# A nanobody at the strand edge of an anti-sigma factor antagonist

An arginine sits midway along a strand of the target, a cyanobacterial anti-sigma factor antagonist, in a stretch where charged residues mix with isoleucines. That strand, the loop after it and a neighbouring helix form the site for a 119-residue nanobody. All structures here, and the effects of all mutations, are computed rather than measured.

Target sequence: MPGFDKVSPLRIDREIGQHCQIFRLSGIFDVFSVPTFCRVLEKSVEENPRNSILDFTDVDLIDSSSFGVLVDLCKKIQKNGGTLQIVGSPRVARVIQCLRLEQFLSLQPSVDAALRNLEKS

Starting nanobody: QVQLVESGGGLVQAGGTLKLSCAASGSDVEFDSMAWYRQAPGKQRELVASISDNGKTRYADSVKGRFTISKDNAENTLYLRMNSLKPEDTAVYYCKAKEKGEEVRTRYWGQGTQVTVSS

Predicted starting complex, target first:
């Protein structure tokens, strides 16, 4: 691996509003990219609104083992008075369902739906 | 960390003038660009004007010649001077700032300020 120029498979576009922030993810969400994402998310919610929407619509590949980390993040954010909602493709939804994580993760059909759900809170 | 706070909105008669301000606070973050957007009821948010870090400006066709975007670097404040206001300009006006950066691309939005233009 020396000399191999490894391009990060995960790209993060962050939009920060007054009441929430949106993380638009693209590329690969797996054991290699999850630690970077967790660091970004945890720091961001410390410095900005703690209500977060993760948009996985453009994620090409997802490692199902990485969703356990998302559950842990969700619990940590909720303990501090925030929320974490997930917007995903049919593929992401299927993984959440297969792992029986829908009781721990708030899955929304779109970013607009996730934003409307925050307004009810 | 970075917060954008808009002010200067209100109710004005057609033909009138308003000056919107957007103060950026909370960090020494450098911006690639700043912009004003607006959203009328039932419509999508649209770009009104933008200004880059080198001072280049861009305007929506609907506001050219009437609106002027400017930035005060000393006060870290973005302005929008709106002349010859029309009822069609009625909207919530939002400030947007795009952070300089490559690894994580961050865009900040303000809460918005209401502009209402009566006929």
């Amino acid at each position: 691996m020396p000399g191999f120029d490894k391009v990060s498979p995960l790209r993060i576009d962050r939009e920060i509003g007054q009441h929430c922030q949106i993380f638009r993810l693209s590329g690969i969400f797996d054991v290699f990219s999850v630690p970077t994402f967790c660091r970004v998310l945890e720091k961001s919610v410390e410095e900005n609104p703690r209500n977060s929407i993760l948009d996985f619509t453009d994620v090409d590949l997802i490692d199902s083992s990485s969703f356990g980390v998302l559950v842990d993040l969700c619990k940590k954010i909720q303990k501090n008075g925030g929320t974490l909602q997930i917007v995903g493709s049919p593929r992401v939804a299927r993984v959440i369902q297969c792992l029986r994580l829908e009781q721990f993760l708030s899955l929304q059909p779109s970013v607009d739906a996730a934003l409307r759900n925050l307004e009810k809170s | 960390q970075v917060q954008l706070v808009e002010s200067g909105g209100g109710l004005v008669q057609a033909g009138g003038t308003l000056k919107l301000s957007c103060a950026a606070s909370g960090s020494d973050v450098e911006f690639d660009s700043m912009a004003w957007y607006r959203q009328a009821p039932g419509k999508q948010r649209e770009l009104v004007a933008s200004i880059s870090d080198n001072g280049k400006t861009r305007y929506a066709d609907s506001v050219k010649g009437r609106f002027t975007i400017s930035k005060d670097n000393a006060e870290n404040t973005l302005y929008l001077r709106m002349n010859s206001l029309k009822p069609e300009d009625t909207a919530v006006y939002y400030c947007k700032a795009k952070e300089k950066g490559e690894e994580v691309r961050t865009r900040y939005w303000g809460q918005g300020t209401q502009v209402t233009v009566s006929s």

Numbering is sequential along each chain and follows no antibody scheme. Every mutation falls in the binder's CDR3 loop, and each mutant is built from and compared with the incumbent, the best design so far.

At the start, CDR3 pairs with the target strand. Binder Arg105 makes backbone hydrogen bonds with target Ile12 and Arg14, Arg107 with Arg14 and Ile16, and framework Trp109 with Ile16. Among the binder's side chains, Val104 rests on Ile12 and helical Val40, Thr106 on Arg14 and Ile16, and Tyr108 on Ile16.

## Along the target strand

Taken as a whole, the R105P, Y108N mutant is predicted to bind far less tightly than the incumbent. It has no reliable placement on the target, so the explanation is an inference. Proline lacks the amide hydrogen that binder position 105 needs for strand pairing, and asparagine offers target Ile16 little of tyrosine's nonpolar surface.

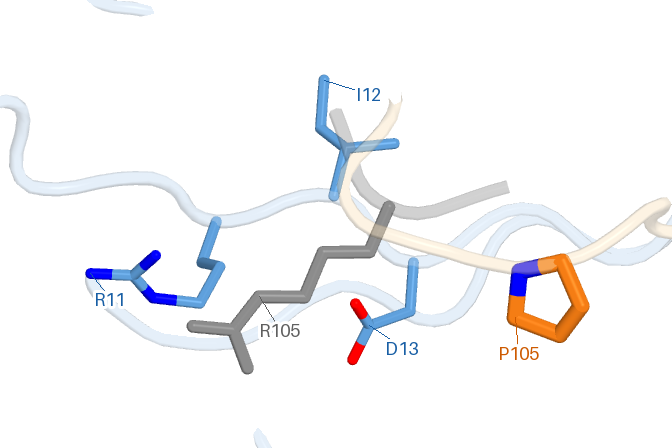
R105P overlaid on the earlier pose near target Arg11, Ile12 and Asp13, with the old side chain gray, the new one orange and target residues blue. Dashes in these pictures mark polar contacts in a single prediction; a bond that most other predictions lack is treated as absent in the text.

The E99D, R105K mutant is expected to bind about as avidly as the incumbent. Lys105 keeps the backbone bonds to target Ile12 and Arg14 and no longer sits close to the like charge of Arg11. Asp99 gives up a marginal contact with Arg14, while binder Trp109 gains packing on Glu15. With no net advantage, the starting design stays.

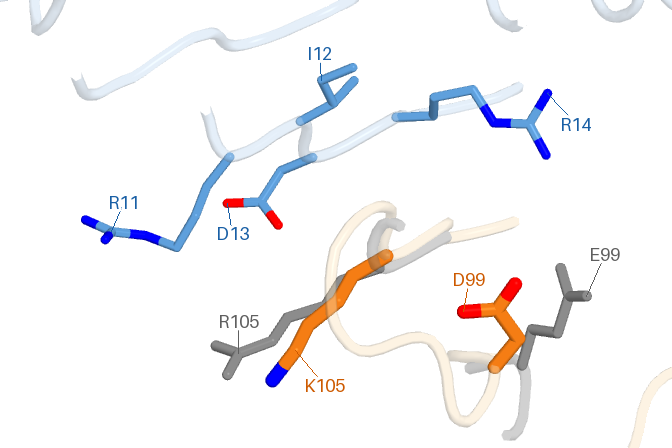
R105K and E99D beside target Arg11, Ile12, Asp13 and Arg14.

With E99D, V104I and Y108G, modelled engagement with the target fades sharply, and no dependable pose emerges. Since E99D is tolerated in the previous mutant, suspicion falls on the other mutations. Glycine removes the side chain that covers target Ile16, and isoleucine adds bulk against Ile12 and Val40.

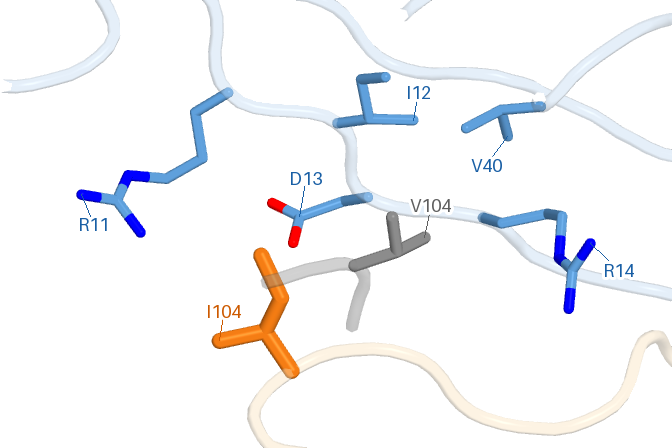
V104I overlaid on the earlier pose, with target Arg11 to Arg14 and Val40.

As a result of R105D, T106D and Y108F, much of the predicted affinity is lost. The binder's position becomes uncertain. Asp105 would lie near the target's acidic Asp13, and Asp106 would put a charge against Ile16, where threonine packs. The milder Y108F cannot be judged in this company.

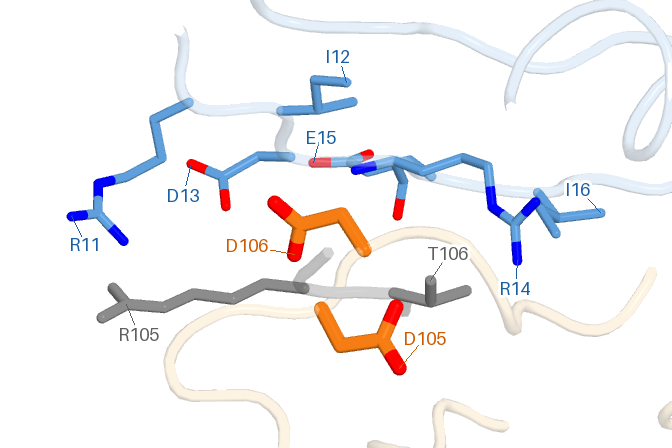
T106D and R105D overlaid on the earlier pose, along target Arg11 to Ile16.

## Around Glu15 and Ile16

Under R107H and Y108L, predicted binding is impaired, and the pose is unresolved. Binder Arg107 lies against target Glu15 and forms a salt bridge with it, which a shorter, mostly neutral histidine is unlikely to reproduce. Leucine stays hydrophobic but may fit Ile16 less well than a flat ring.

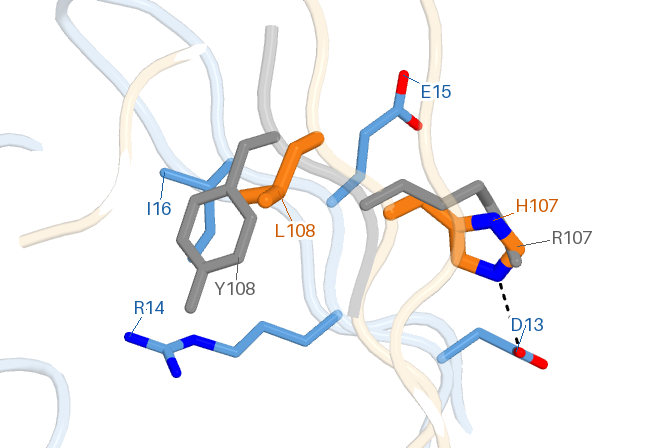
R107H and Y108L with target Asp13, Arg14, Glu15 and Ile16.

The E103D, R107N mutant is predicted to bind more tightly than the incumbent. Asn107 keeps the backbone bonds to target Arg14 and Ile16 and still packs on Glu15, exchanging the salt bridge for a hydrogen bond. A neutral amide apparently serves here. Asp103 loses a faint contact with Ile12, and neither mutation can be credited alone.

Both mutations are carried forward. In this new incumbent, binder Arg105 forms a salt bridge with target Asp13 and retains its backbone pairing with Arg14, while Val104 also touches Arg14.

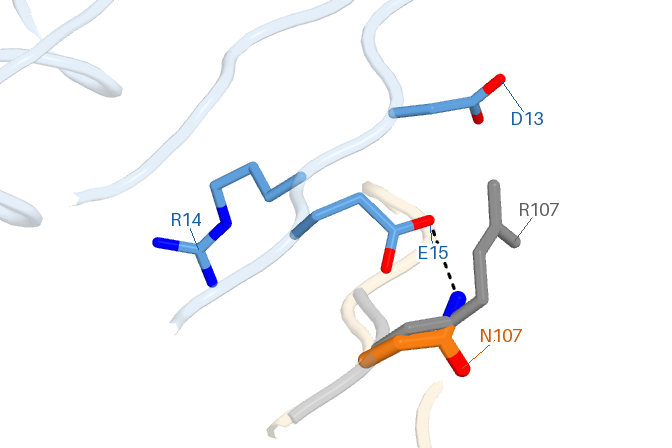
R107N beside target Asp13, Arg14 and Glu15.

The R105V, T106E, Y108I mutant is expected to bind far less avidly than the incumbent. No credible pose is found. Valine cannot keep the salt bridge to target Asp13, and both residues that cover Ile16 change at once. Glutamate might seem a partner for Arg14, but position 106 also faces a nonpolar surface.

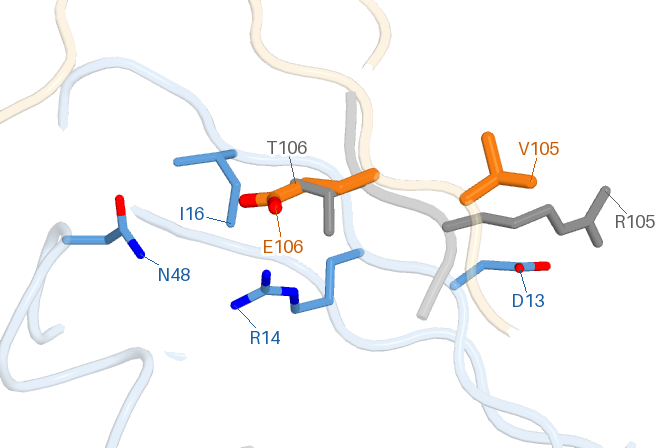
R105V and T106E overlaid on the earlier pose, with target Asp13, Arg14, Ile16 and Asn48.

With R105Q, T106N and Y108L, computed engagement weakens, again without a trustworthy pose. Glutamine keeps some of arginine's reach toward target Asp13 but none of its charge. Asparagine can form hydrogen bonds, yet lacks the beta branching that suits threonine to a strand, and leucine removes the ring beside Ile16.

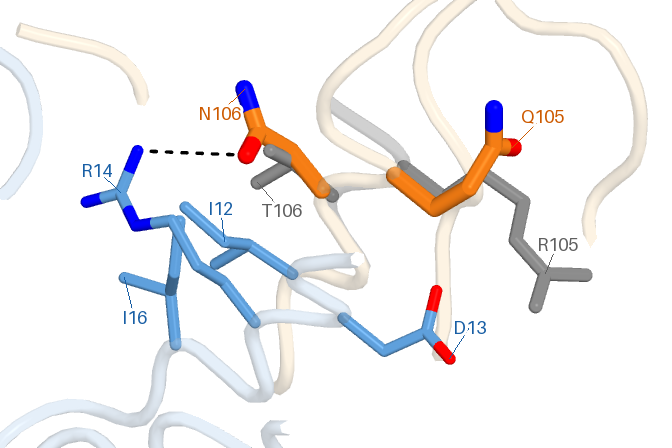
R105Q and T106N with target Ile12, Asp13, Arg14 and Ile16.

E99T, R105L and Y108F together bring a large loss of predicted affinity. The binder cannot be placed with confidence, even though Thr106 and Asn107 are untouched. Losing the charge opposite target Asp13 is a plausible cause. However, phenylalanine also lacks tyrosine's hydroxyl, and Glu99's slight contact with Arg14 may change.

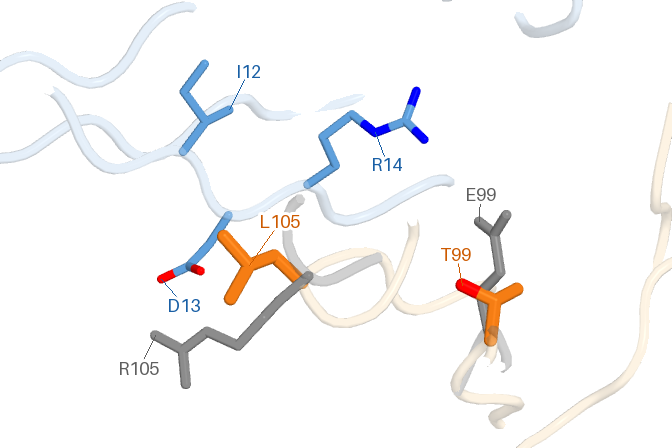
R105L and E99T overlaid on the earlier pose, near target Ile12, Asp13 and Arg14.

## Around Ile12 and Arg14

Binding under E99G, V104T and R105K is predicted to be impaired. Thr104 still touches target Arg14 but loses valine's packing on Ile12 and Val40. Lys105 keeps the backbone bond to Arg14 and rests on Asp13 without the salt bridge, and Gly99 makes no lasting contact. These small losses may add up.

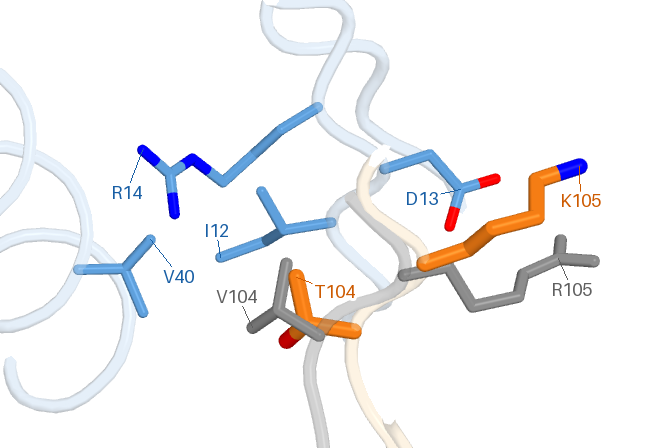
R105K and V104T with target Ile12, Asp13, Arg14 and Val40.

The V104L, T106G, N107S mutant is predicted to bind far less tightly than the incumbent. Its pose is uncertain. Glycine removes the packing on target Arg14 and Ile16 and probably loosens the paired segment. Serine may be too short for Glu15, and leucine may crowd the space by Ile12 and Val40.

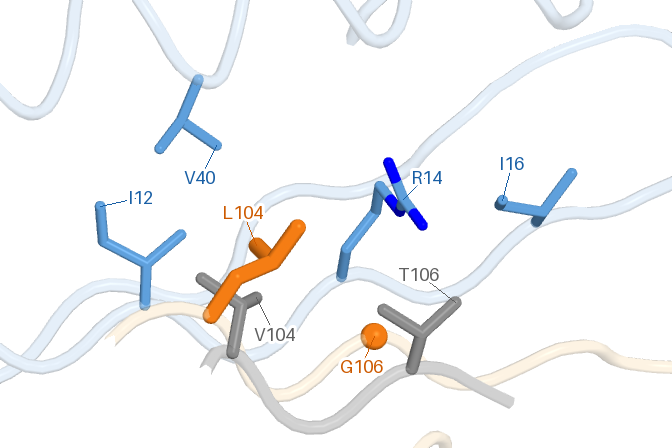
V104L and T106G with target Ile12, Arg14, Ile16 and Val40.

The R105F, T106K mutant is expected to bind much less avidly than the incumbent, and it finds no settled position. Phenylalanine forfeits the charge pairing with target Asp13. Lysine puts a long, positive side chain beside Arg14, where compact threonine makes a hydrogen bond, so repulsion is plausible.

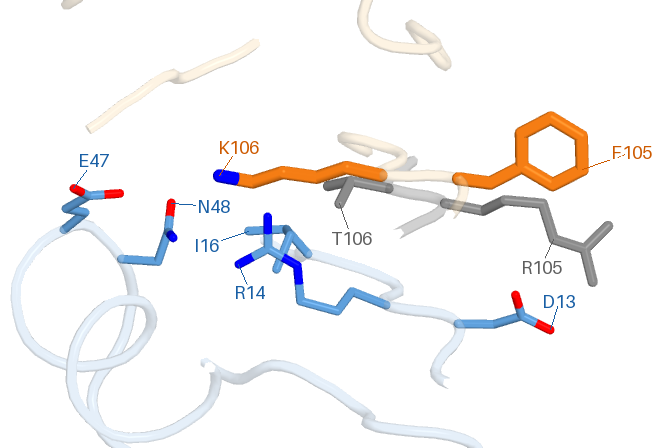
R105F and T106K overlaid on the earlier pose, with target Asp13, Arg14, Ile16, Glu47 and Asn48.

With T106D and N107G, modelled engagement falls steeply, leaving no reliable pose. Binder Arg105 and Tyr108 remain, so they are not sufficient by themselves. Aspartate and glycine are both poor strand formers, and glycine has no side chain to offer target Glu15.

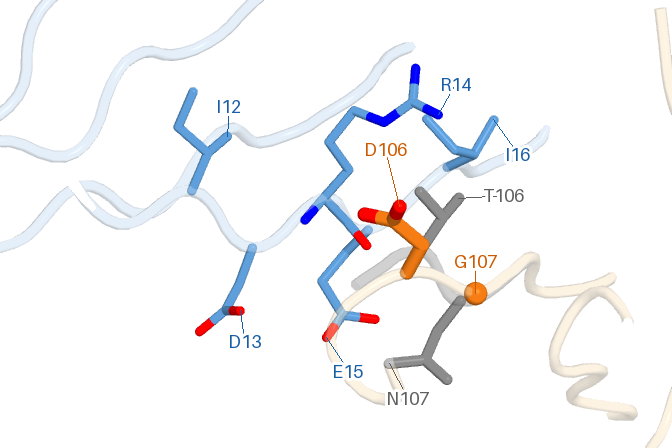
N107G and T106D overlaid on the earlier pose, along target Ile12 to Ile16.

As a result of E102P, V104D and T106V, predicted affinity is gained. Asp104 packs on target Ile12 and Val40 and forms a salt bridge with Arg14. Val106 keeps threonine's shape and its packing on Arg14 and Ile16, suggesting that the lost hydrogen bond is dispensable here. Pro102, like the glutamate before it, makes no lasting contact, though it may stiffen the loop.

Elsewhere, binder Asp103 now reaches the target helix, touching Thr36 and forming a salt bridge with Arg39, and Trp109 gains a backbone bond to Gln18. Binder Arg105 again pairs with Ile12 and Arg14, close to Arg11. The three mutations share the credit and pass into the new incumbent.

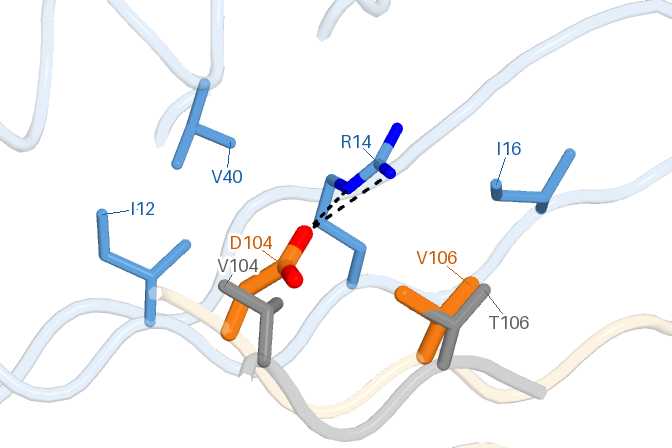
V104D and T106V with target Ile12, Arg14, Ile16 and Val40.

Under R105G and V106T, predicted binding is severely impaired and the pose is undefined. Threonine works at 106 in earlier incumbents, which makes glycine the likelier cause. Although binder Arg105 bonds to target Ile12 and Arg14 through its backbone, a flexible glycine may fail to hold that backbone extended.

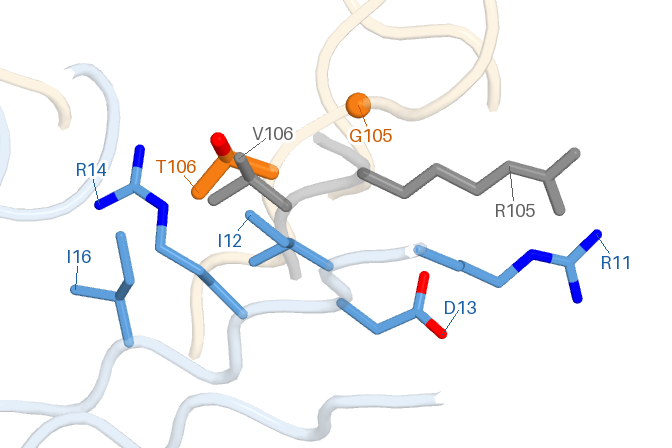
R105G and V106T overlaid on the earlier pose, with target Arg11 to Arg14 and Ile16.

## From Glu15 back to Ile12

Taken together, V106D and N107V leave predicted binding far weaker than the incumbent's. No pose is dependable. Aspartate replaces a nonpolar contact on target Ile16 with a charge, while valine suits a strand but cannot hydrogen bond to Glu15 through its side chain.

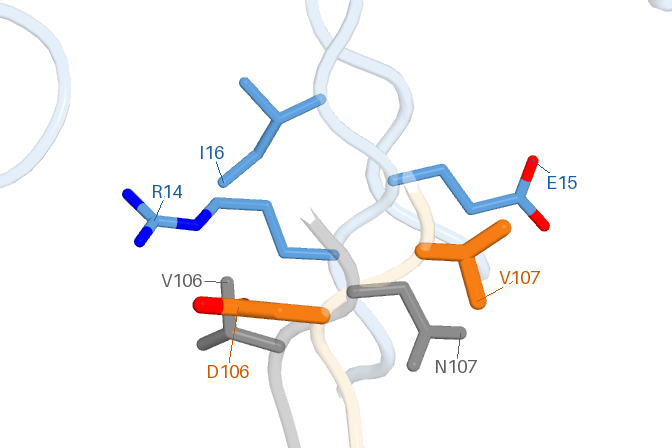
N107V and V106D with target Arg14, Glu15 and Ile16.

The R105Q, V106D mutant is expected to bind far less avidly than the incumbent, and its placement is again unclear. Glutamine would relieve the like-charge approach to target Arg11, but any benefit is outweighed. Every mutant with Asp106 fares very badly, which suggests a poor fit against Ile16, although it never appears alone.

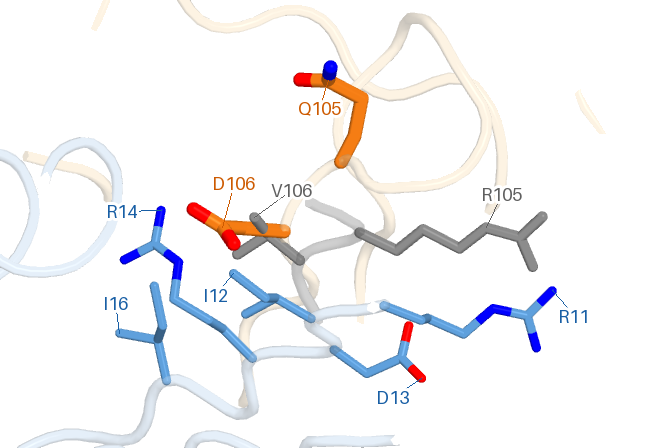
R105Q and V106D overlaid on the earlier pose, with target Arg11 to Arg14 and Ile16.

With D104E and N107I, computed engagement fades markedly. Glu104 still packs on target Ile12 and Val40, but its salt bridge moves from Arg14 to Lys43. Ile107 retains the backbone pairing and the packing on Glu15 while losing the hydrogen bond to it. Either polar change could matter, though the contacts hardly explain so large a drop.

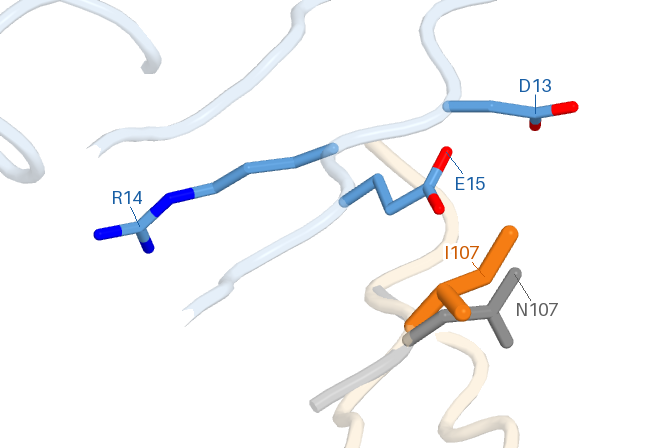
N107I beside target Asp13, Arg14 and Glu15.

K100D and D104G together bring a gain in predicted affinity. Gly104 gives up the Arg14 salt bridge and only grazes target Arg11, Ile12 and Asp13, but its neighbours rearrange. Binder Asp103 takes over backbone pairing with Ile12 from Arg105, which gains a backbone hydrogen bond and a salt bridge with Asp13.

Glycine's flexibility may permit this shift. Asp100 has no lasting target contact, nor does the lysine it replaces, but an indirect effect is possible. Both mutations are kept.

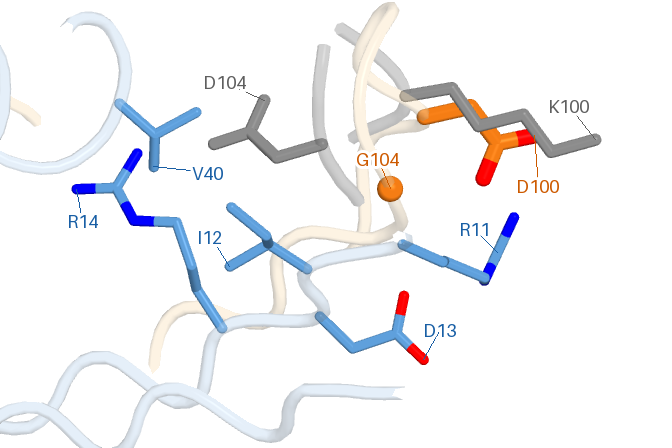
D104G and K100D with target Arg11 to Arg14 and Val40.

## What the site asks of a binder

The best design carries K100D, E102P, E103D, V104G, T106V and R107N relative to the start. It is predicted to bind far better than the starting nanobody, though its modelled interface is only moderately certain.

Final nanobody: QVQLVESGGGLVQAGGTLKLSCAASGSDVEFDSMAWYRQAPGKQRELVASISDNGKTRYADSVKGRFTISKDNAENTLYLRMNSLKPEDTAVYYCKAKEDGPDGRVNYWGQGTQVTVSS

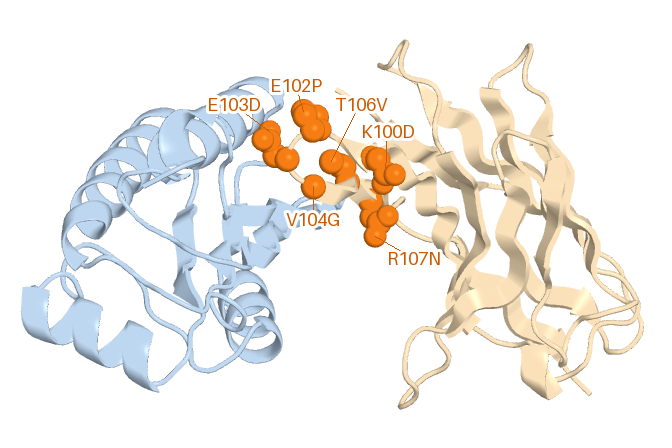
The final complex, with the target pale blue, the binder pale orange and side chains that differ from the start as orange spheres.

The predictions favor a CDR3 that extends the target's sheet, with binder positions 103, 105, 107 and 109 pairing along Ile12, Arg14 and Ile16. They favor arginine at 105 for Asp13, a compact beta-branched valine or threonine at 106 against Arg14 and Ile16, and a hydrogen bond donor such as asparagine at 107 for Glu15. Tyr108 is worth keeping on Ile16, since every mutant that replaces it ranks lower, though always alongside other mutations.

Toward the helix, the favored arrangement has binder Asp103 bridging to Arg39 and resting on Thr36 and Val40, with a small residue at 104. The framework also contributes: Trp109 bonds to Glu15, Leu4, Trp109 and Gln111 meet Gln18, and Gln1 touches Glu47.

The predictions disfavor proline or glycine within positions 105 to 108, charge at 106, neutral or acidic residues at 105, nonpolar residues at 107 and side chains larger than valine or aspartate at 104. Because every mutant combines mutations, these preferences are patterns across designs, and no single substitution is tested alone.